# Tuning a minibinder against an acyl-CoA thioesterase

The target is an acyl-CoA thioesterase from Paracoccaceae.

Target sequence: MNDANWPGPDSRPAILTVARPAEAGRGNTVFGGWIMAQFDHAAGRAGRGIAGQCVIRAVQEMQFHAALPVGSDFAVHAREISRGRTSFTLELVGLANPDHAPVLIATARFIMVAIDEQGGPRALVA

Starting minibinder: SEIEEEVEKFEREMRKLMEKYPDGDRSFSLSFDPETGSLSFRYSAKNSSSDFEREFARIYRRFARRIEERRR

Structure prediction before any mutation:
Amino acid sequence: MNDANWPGPDSRPAILTVARPAEAGRGNTVFGGWIMAQFDHAAGRAGRGIAGQCVIRAVQEMQFHAALPVGSDFAVHAREISRGRTSFTLELVGLANPDHAPVLIATARFIMVAIDEQGGPRALVA
Amino acid sequence: SEIEEEVEKFEREMRKLMEKYPDGDRSFSLSFDPETGSLSFRYSAKNSSSDFEREFARIYRRFARRIEERRR
């Protein structure tokens, strides 16, 4: 299930930050590992808003589409696209410069599981 | 470098995972350009076992955390 208009100009990202020079490798391009870390943080932030305490249980897909230049604004959007009893699937999209001709940097699909304080699966609220 | 070492660890863990679960219609490609610092990454776990997907998530989370730690 896809909405071709998401993320749109009214979508609020889970992460909005600036790719600082310290995030670069040897060139003017942000290290991809930093992008992966932002996706991890975005999943946690979005997941907490959806289901409270949760963790990434599985990764179904992830792809880098373009290099992220140092100095770019970087936004990671996340939305729930399906759910089961204790798990839900997030679609994630990373965009450079979301307010000024945004560029698609990376996409992912994570399976999240809601957890209790012991780290065990917890049923989602319908 | 420290980042290159973490990328090499990630790649080794992924190769071991792929060998442990030889069945499934899945893809994984990783290439790191040390000149620019670019990491190209594509992963799909279509028709893979849930154990494969869980082990990959653990590898992913470990890599992400270690990259964050090196940033300080």

All structures and binding changes here are computed predictions, unconfirmed by measurement.

## Mutant 1

What happens if we swap the binder's Glu6 to Asp and Gly37 to Met? The mutant is predicted to bind better and becomes the parent, the design that new swaps build on.

Position 6, in the first helix, has no steady target contact either way. On the second strand, Gly37 only grazed the target, whereas Met37 rests against target Gly25. Binder Glu35 and Thr36 gain backbone hydrogen bonds to target Arg26, and binder Leu39 trades target Phe64 for Phe31. A better-seated loop may explain the gain.

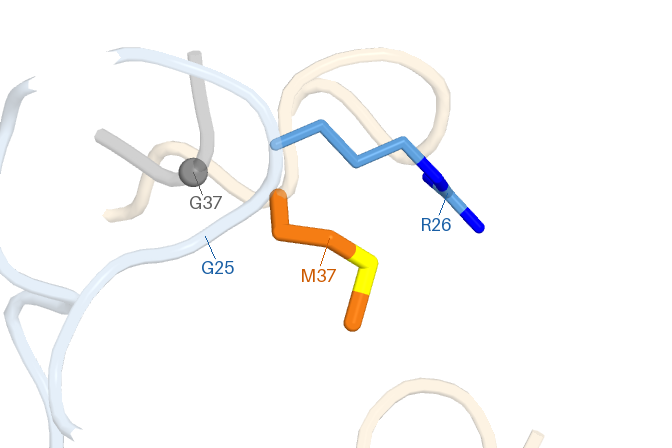
Gly37 to Met near target Gly25 and Arg26, with the old side chain gray, the new one orange and target residues blue. Each close-up shows one of several predicted models, with close polar atoms joined by dashes; the description keeps to bonds found in a majority of the models.

## Mutant 2

How about Phe10 to Asp with Arg71 to Met? Binding is predicted to be far worse, and no reliable pose emerges.

Phe10, in the first helix, only brushed target Met36, but a charge here might unsettle the binder's fold. Arg71, near the binder's end, hydrogen-bonded to target Ala22's backbone and formed a salt bridge with Glu23. Methionine's side chain can do neither.

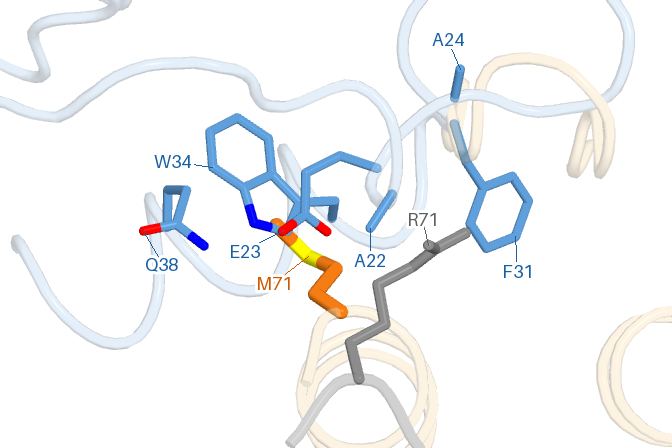
Arg71 to Met, overlaid on the parent's pose near target Ala22 and Glu23.

## Mutant 3

What do Leu39 to Phe and Glu53 to Arg do? They are predicted to impair binding severely, leaving the binder's placement uncertain.

Leu39, on the second strand, lay against target Phe31 and Gly32, where a rigid ring may not fit. Glu53, in the second helix, touched target Ala58, and arginine would bring positive charge near target Arg57. Either could be responsible.

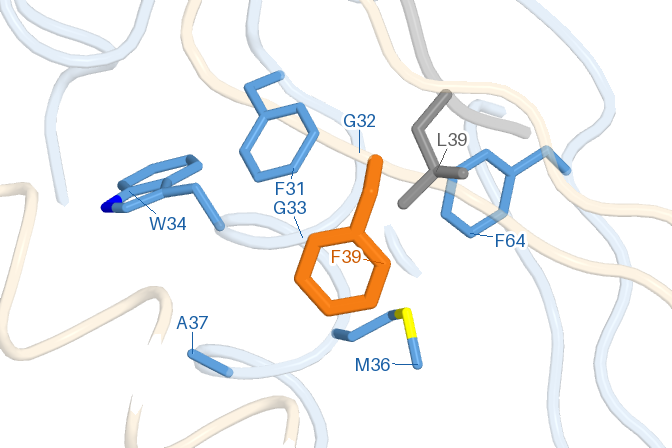
Leu39 to Phe, overlaid on the parent's pose near target Phe31 and Gly32.

## Mutant 4

And Arg42 to Ser with Glu53 to Met? This mutant is predicted to bind much worse, without a trustworthy pose.

Arg42, on the second strand, leaned on target Gln63, which serine may be too short to reach. Methionine removes the charge beside target Ala58. These modest contacts do not readily explain so large a drop.

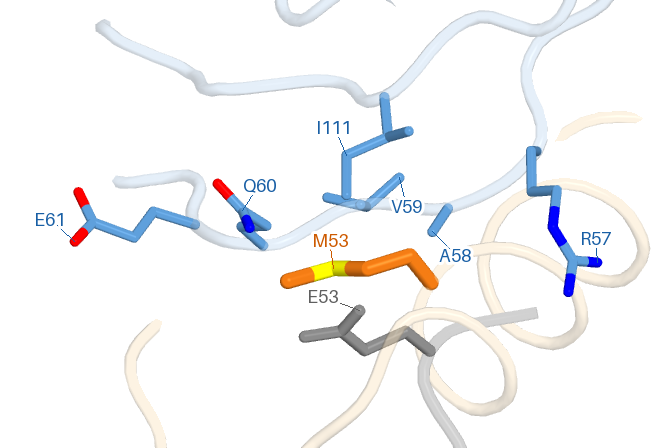
Glu53 to Met, overlaid on the parent's pose near target Arg57 and Ala58.

## Mutant 5

What follows from Ser44 to Lys and Arg61 to Asp? The pair is predicted to impair binding greatly, and the pose is unresolved.

Ser44, on the second strand, skimmed target Gln60 and Glu61. Arg61, in the second helix, touched target Ile56 and formed a salt bridge with Asp40. A short aspartate would probably lose both and repel Asp40.

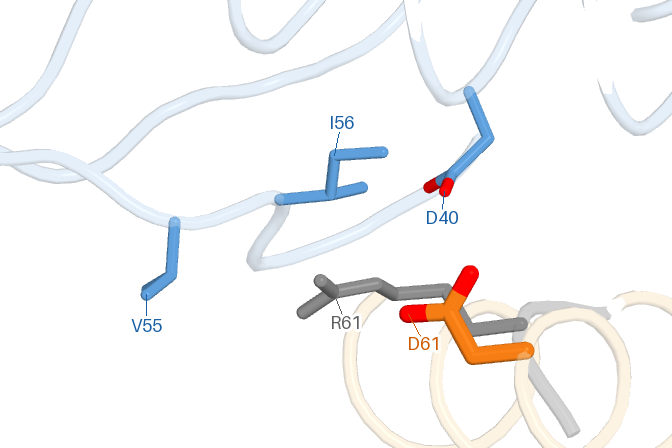
Arg61 to Asp, overlaid on the parent's pose near target Asp40 and Ile56.

## Mutant 6

Where do Phe41 to Ala and Glu53 to Asn take us? The design is predicted to bind worse, with its pose in doubt.

Phe41, on the second strand, nestled among target Met36, Met62 and Phe64. Alanine could keep the backbone hydrogen bond to Phe64 but would probably leave a hydrophobic gap. Asparagine's effect beside target Ala58 cannot be separated from that.

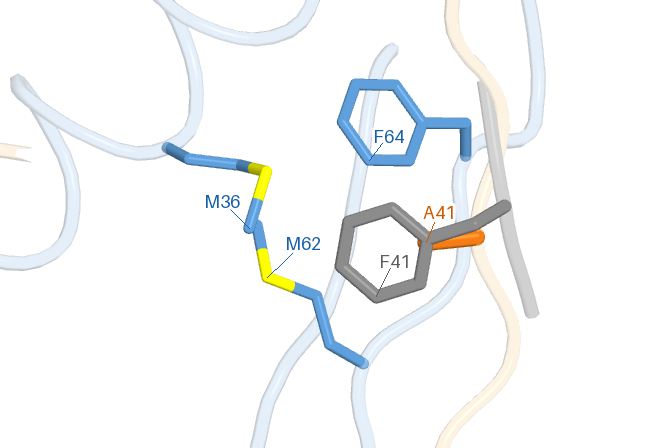
Phe41 to Ala among target Met36, Met62 and Phe64.

## Mutant 7

What about Met37 to Glu with Tyr60 to Met? It is predicted to bind about as well as the parent, which stays.

Glu37 keeps the contact with target Gly25 and adds a salt bridge to Arg26. In the second helix, Met60 loses tyrosine's hydrogen bond to target Met36's backbone but still touches Met62 and Phe110, and now Val59. Gains and losses may cancel.

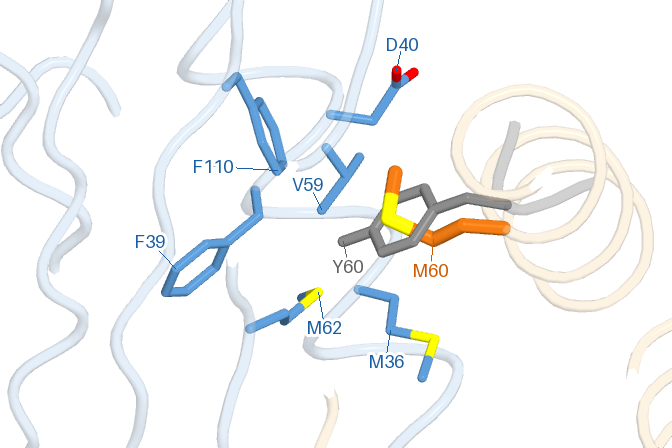
Tyr60 to Met among target Met36, Val59, Met62 and Phe110.

## Mutant 8

How do Ser40 to Leu and Ala64 to Lys fare? Binding is predicted to be much worse, and no dependable pose appears.

Ser40, on the second strand, sat against target Phe64, and Ala64, in the second helix, against target Ala37. Both replacements are larger, so crowding is a plausible cause.

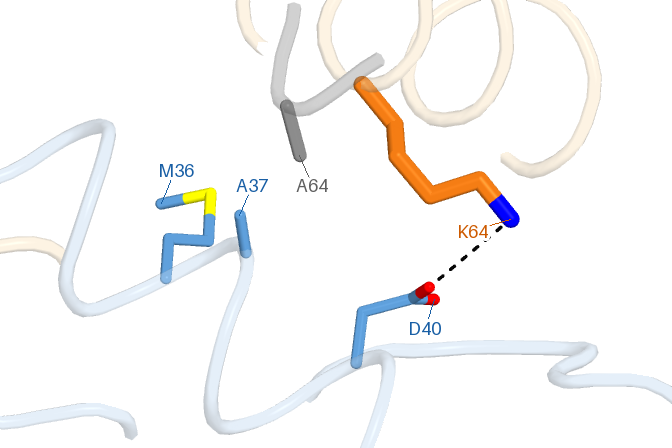
Ala64 to Lys near target Met36, Ala37 and Asp40.

## Mutant 9

What if we swap Glu35 to Leu and Leu39 to Gln? The result is predicted to bind worse, in an uncertain position.

Glu35, in the binder's loop, made a backbone hydrogen bond to target Arg26, and leucine removes a negative charge near that arginine. Glutamine puts a polar amide by target Phe31 and Gly32, where it may lack a partner.

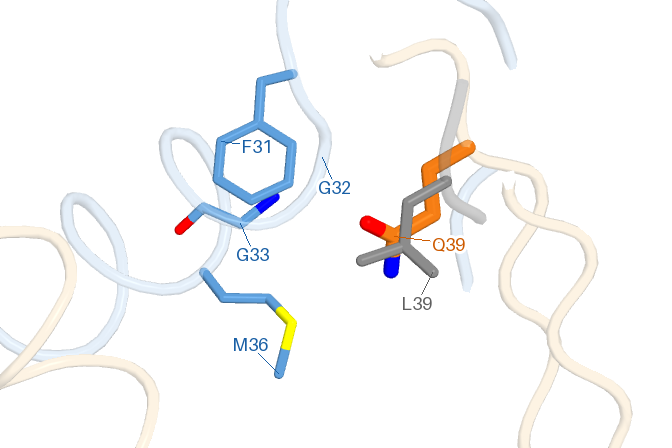
Leu39 to Gln near target Phe31 and Gly32.

## Mutant 10

What comes of Ser44 to Arg with Arg61 to Asn? These swaps are predicted to impair binding sharply, with no convincing pose.

Neutral asparagine would not repel target Asp40, but it still gives up arginine's salt bridge and reach. As in mutant 5, though, position 44 also gains a long, positive side chain near target Gln60, so the cause remains ambiguous.

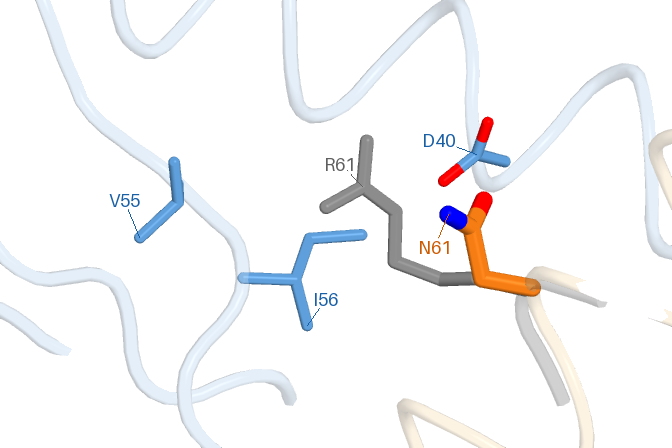
Arg61 to Asn, overlaid on the parent's pose near target Asp40 and Ile56.

## Mutant 11

How does the target take Leu39 to Lys and Glu68 to Lys? The mutant is predicted to bind far worse and cannot be placed reliably.

Lys39 would put positive charge by target Phe31 and Gly32. Glu68, in the second helix, touched target Ala37 and hydrogen-bonded to Gln38 and His41. Lysine cannot accept hydrogen bonds as glutamate does, which may contribute.

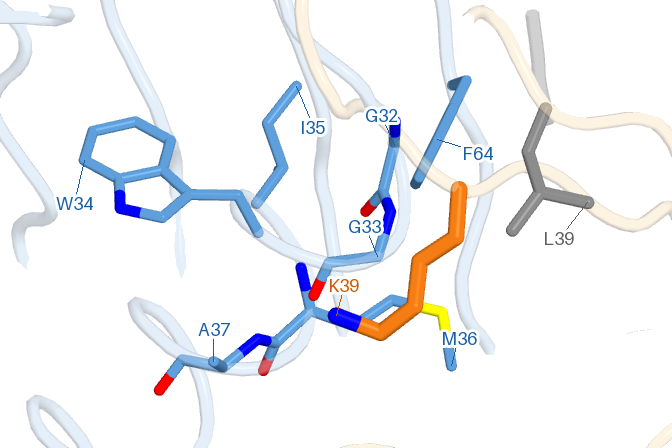
Leu39 to Lys, overlaid on the parent's pose near target Gly32 and Gly33.

## Mutant 12

And Val7 to Tyr with Leu39 to Glu? Binding is predicted to be essentially unchanged, so the parent stays.

Both positions give up packing against target Phe31. Instead Tyr7, in the first helix, hydrogen-bonds to the backbone of target Gly32 and Gly33, and Glu39 to that of Gly32. Polar groups seem tolerable here when they find backbone partners.

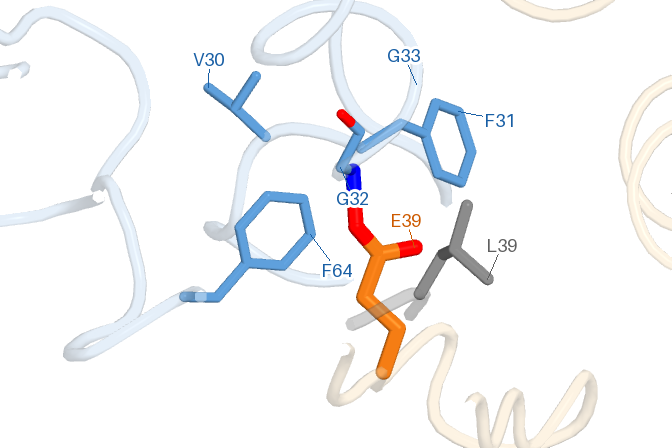
Leu39 to Glu near target Phe31, Gly32 and Gly33.

## Mutant 13

What do Phe41 to Tyr and Tyr43 to Arg bring? They are predicted to impair binding heavily, and no credible pose results.

Tyr41 would push a hydroxyl toward the hydrophobic patch of target Met36, Met62 and Phe64. Tyr43, on the same strand, lay along target Val59 to Glu61 and paired backbones with Met62. Arginine may be a poor substitute for its flat ring.

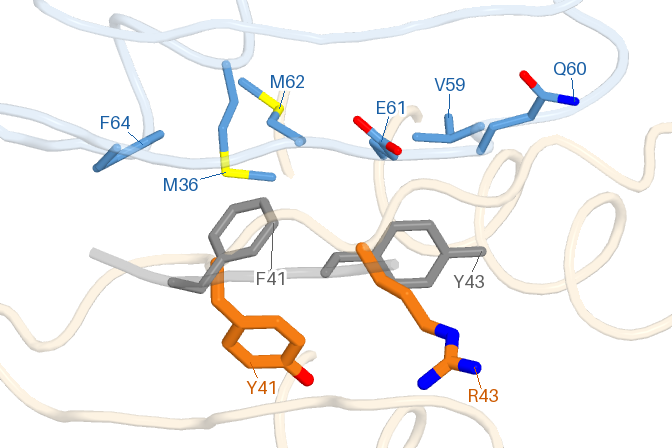
Phe41 to Tyr and Tyr43 to Arg, overlaid on the parent's pose near target Val59, Met62 and Phe64.

## Mutant 14

What happens with Ala45 to Ser and Arg54 to Glu? The pair is predicted to improve binding, and this mutant becomes the parent.

Ser45 keeps alanine's backbone hydrogen bond to target Gln60. In the second helix, Arg54 sat close to the like-charged target Arg57, whereas Glu54 forms a salt bridge with it. Binder Glu53 also gains a backbone bond to target Val59. Turning repulsion into attraction is the likeliest explanation, though neither swap appears alone.

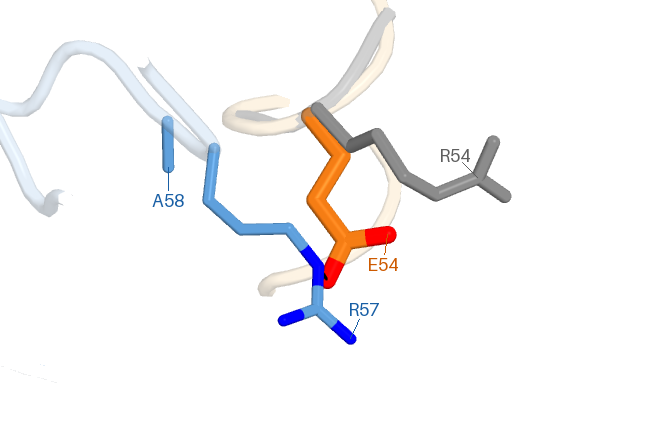
Arg54 to Glu near target Arg57 and Ala58.

## Mutant 15

How about Met37 to Phe with Glu54 to Trp? This design is predicted to bind worse than the parent.

Phe37 touches target Gly25 as methionine did. Trp54 still leans on target Arg57, but the salt bridge disappears, as does binder Glu53's backbone bond to target Val59. That suggests charge serves position 54 better than bulk.

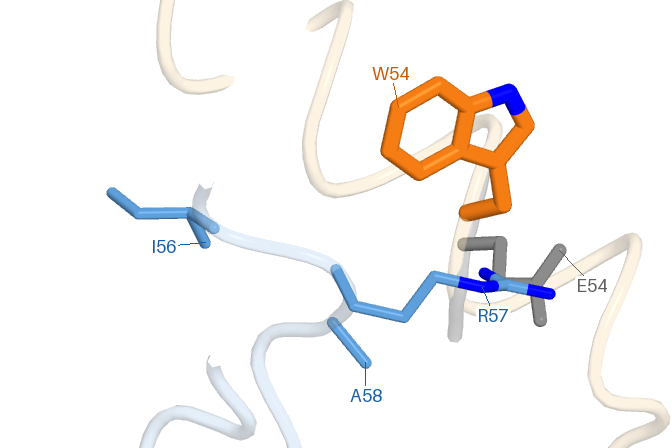
Glu54 to Trp near target Ile56, Arg57 and Ala58.

## Mutant 16

What follows from Leu39 to Phe and Phe56 to Ala? Binding is predicted to be far worse, with the pose undetermined.

Alanine removes the ring in the second helix that rested on target Val59. Phe39 also featured in mutant 3, which adds to the suspicion that it crowds target Phe31 and Gly32.

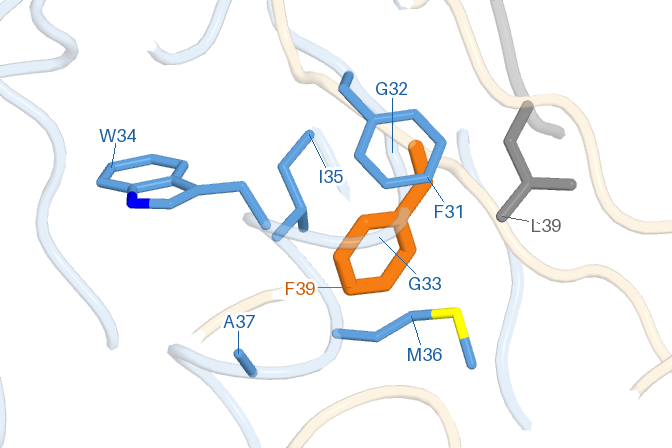
Leu39 to Phe, overlaid on the parent's pose near target Phe31, Gly32 and Gly33.

## Mutant 17

And Leu39 to Met with Phe56 to Asn? The mutant is predicted to bind far better, and both swaps are kept.

Flexible Met39 retains target Phe31 and Gly32 and also reaches Phe64. Asn56 replaces packing on target Val59 with a hydrogen bond to its backbone, while binder Tyr43 and Glu53 lose theirs. Binder Met37 now touches target Phe31 too. Fuller packing and a well-placed amide may both contribute.

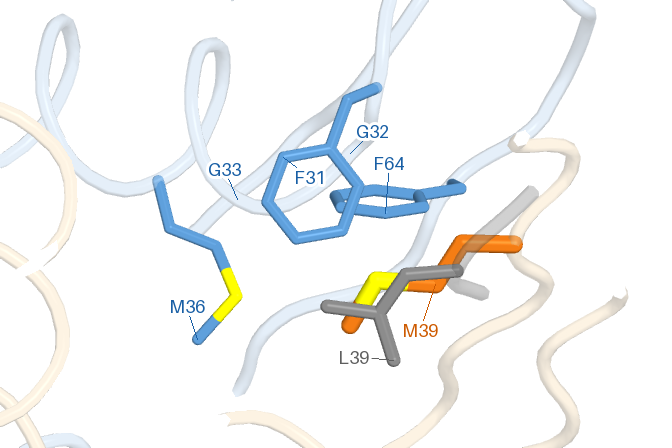
Leu39 to Met among target Phe31, Gly32 and Phe64.

## What the target wants

Mutant 17 is the best overall, confidently posed and predicted to bind far better than the start. It carries Asp6, Met37, Met39, Ser45, Glu54 and Asn56.

Final sequence: SEIEEDVEKFEREMRKLMEKYPDGDRSFSLSFDPETMSMSFRYSSKNSSSDFEEENARIYRRFARRIEERRR

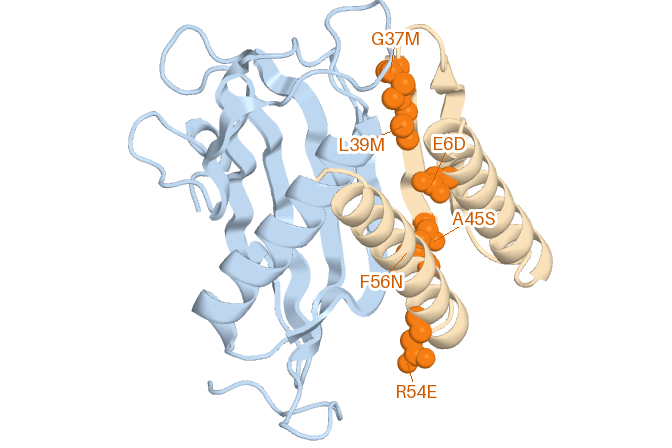
The final complex, with the target pale blue, the binder pale orange and side chains that differ from the start as orange spheres.

Because the swaps came in pairs, individual preferences remain inferences. The predictions favor a binder strand whose positions 41, 43 and 45 pair backbones with target Phe64, Met62 and Gln60. They favor rings at 41 and 43, hydrophobic Phe41 and Tyr60 over target Met36 and Met62, and flexible methionines at 37 and 39 beside target Phe31.

Around that core, they favor Glu54 opposite target Arg57, Asn56 at target Val59's backbone, Glu35 by target Arg26 and Glu68 by target Gln38. Glu53 and Arg61 are worth retaining, since every mutant replacing either is predicted to bind worse.

The predictions argue against phenylalanine or lysine at binder position 39, alanine or tyrosine at 41, long positive side chains at 44, bulk at 40 and 64, and positive charge facing target Arg57.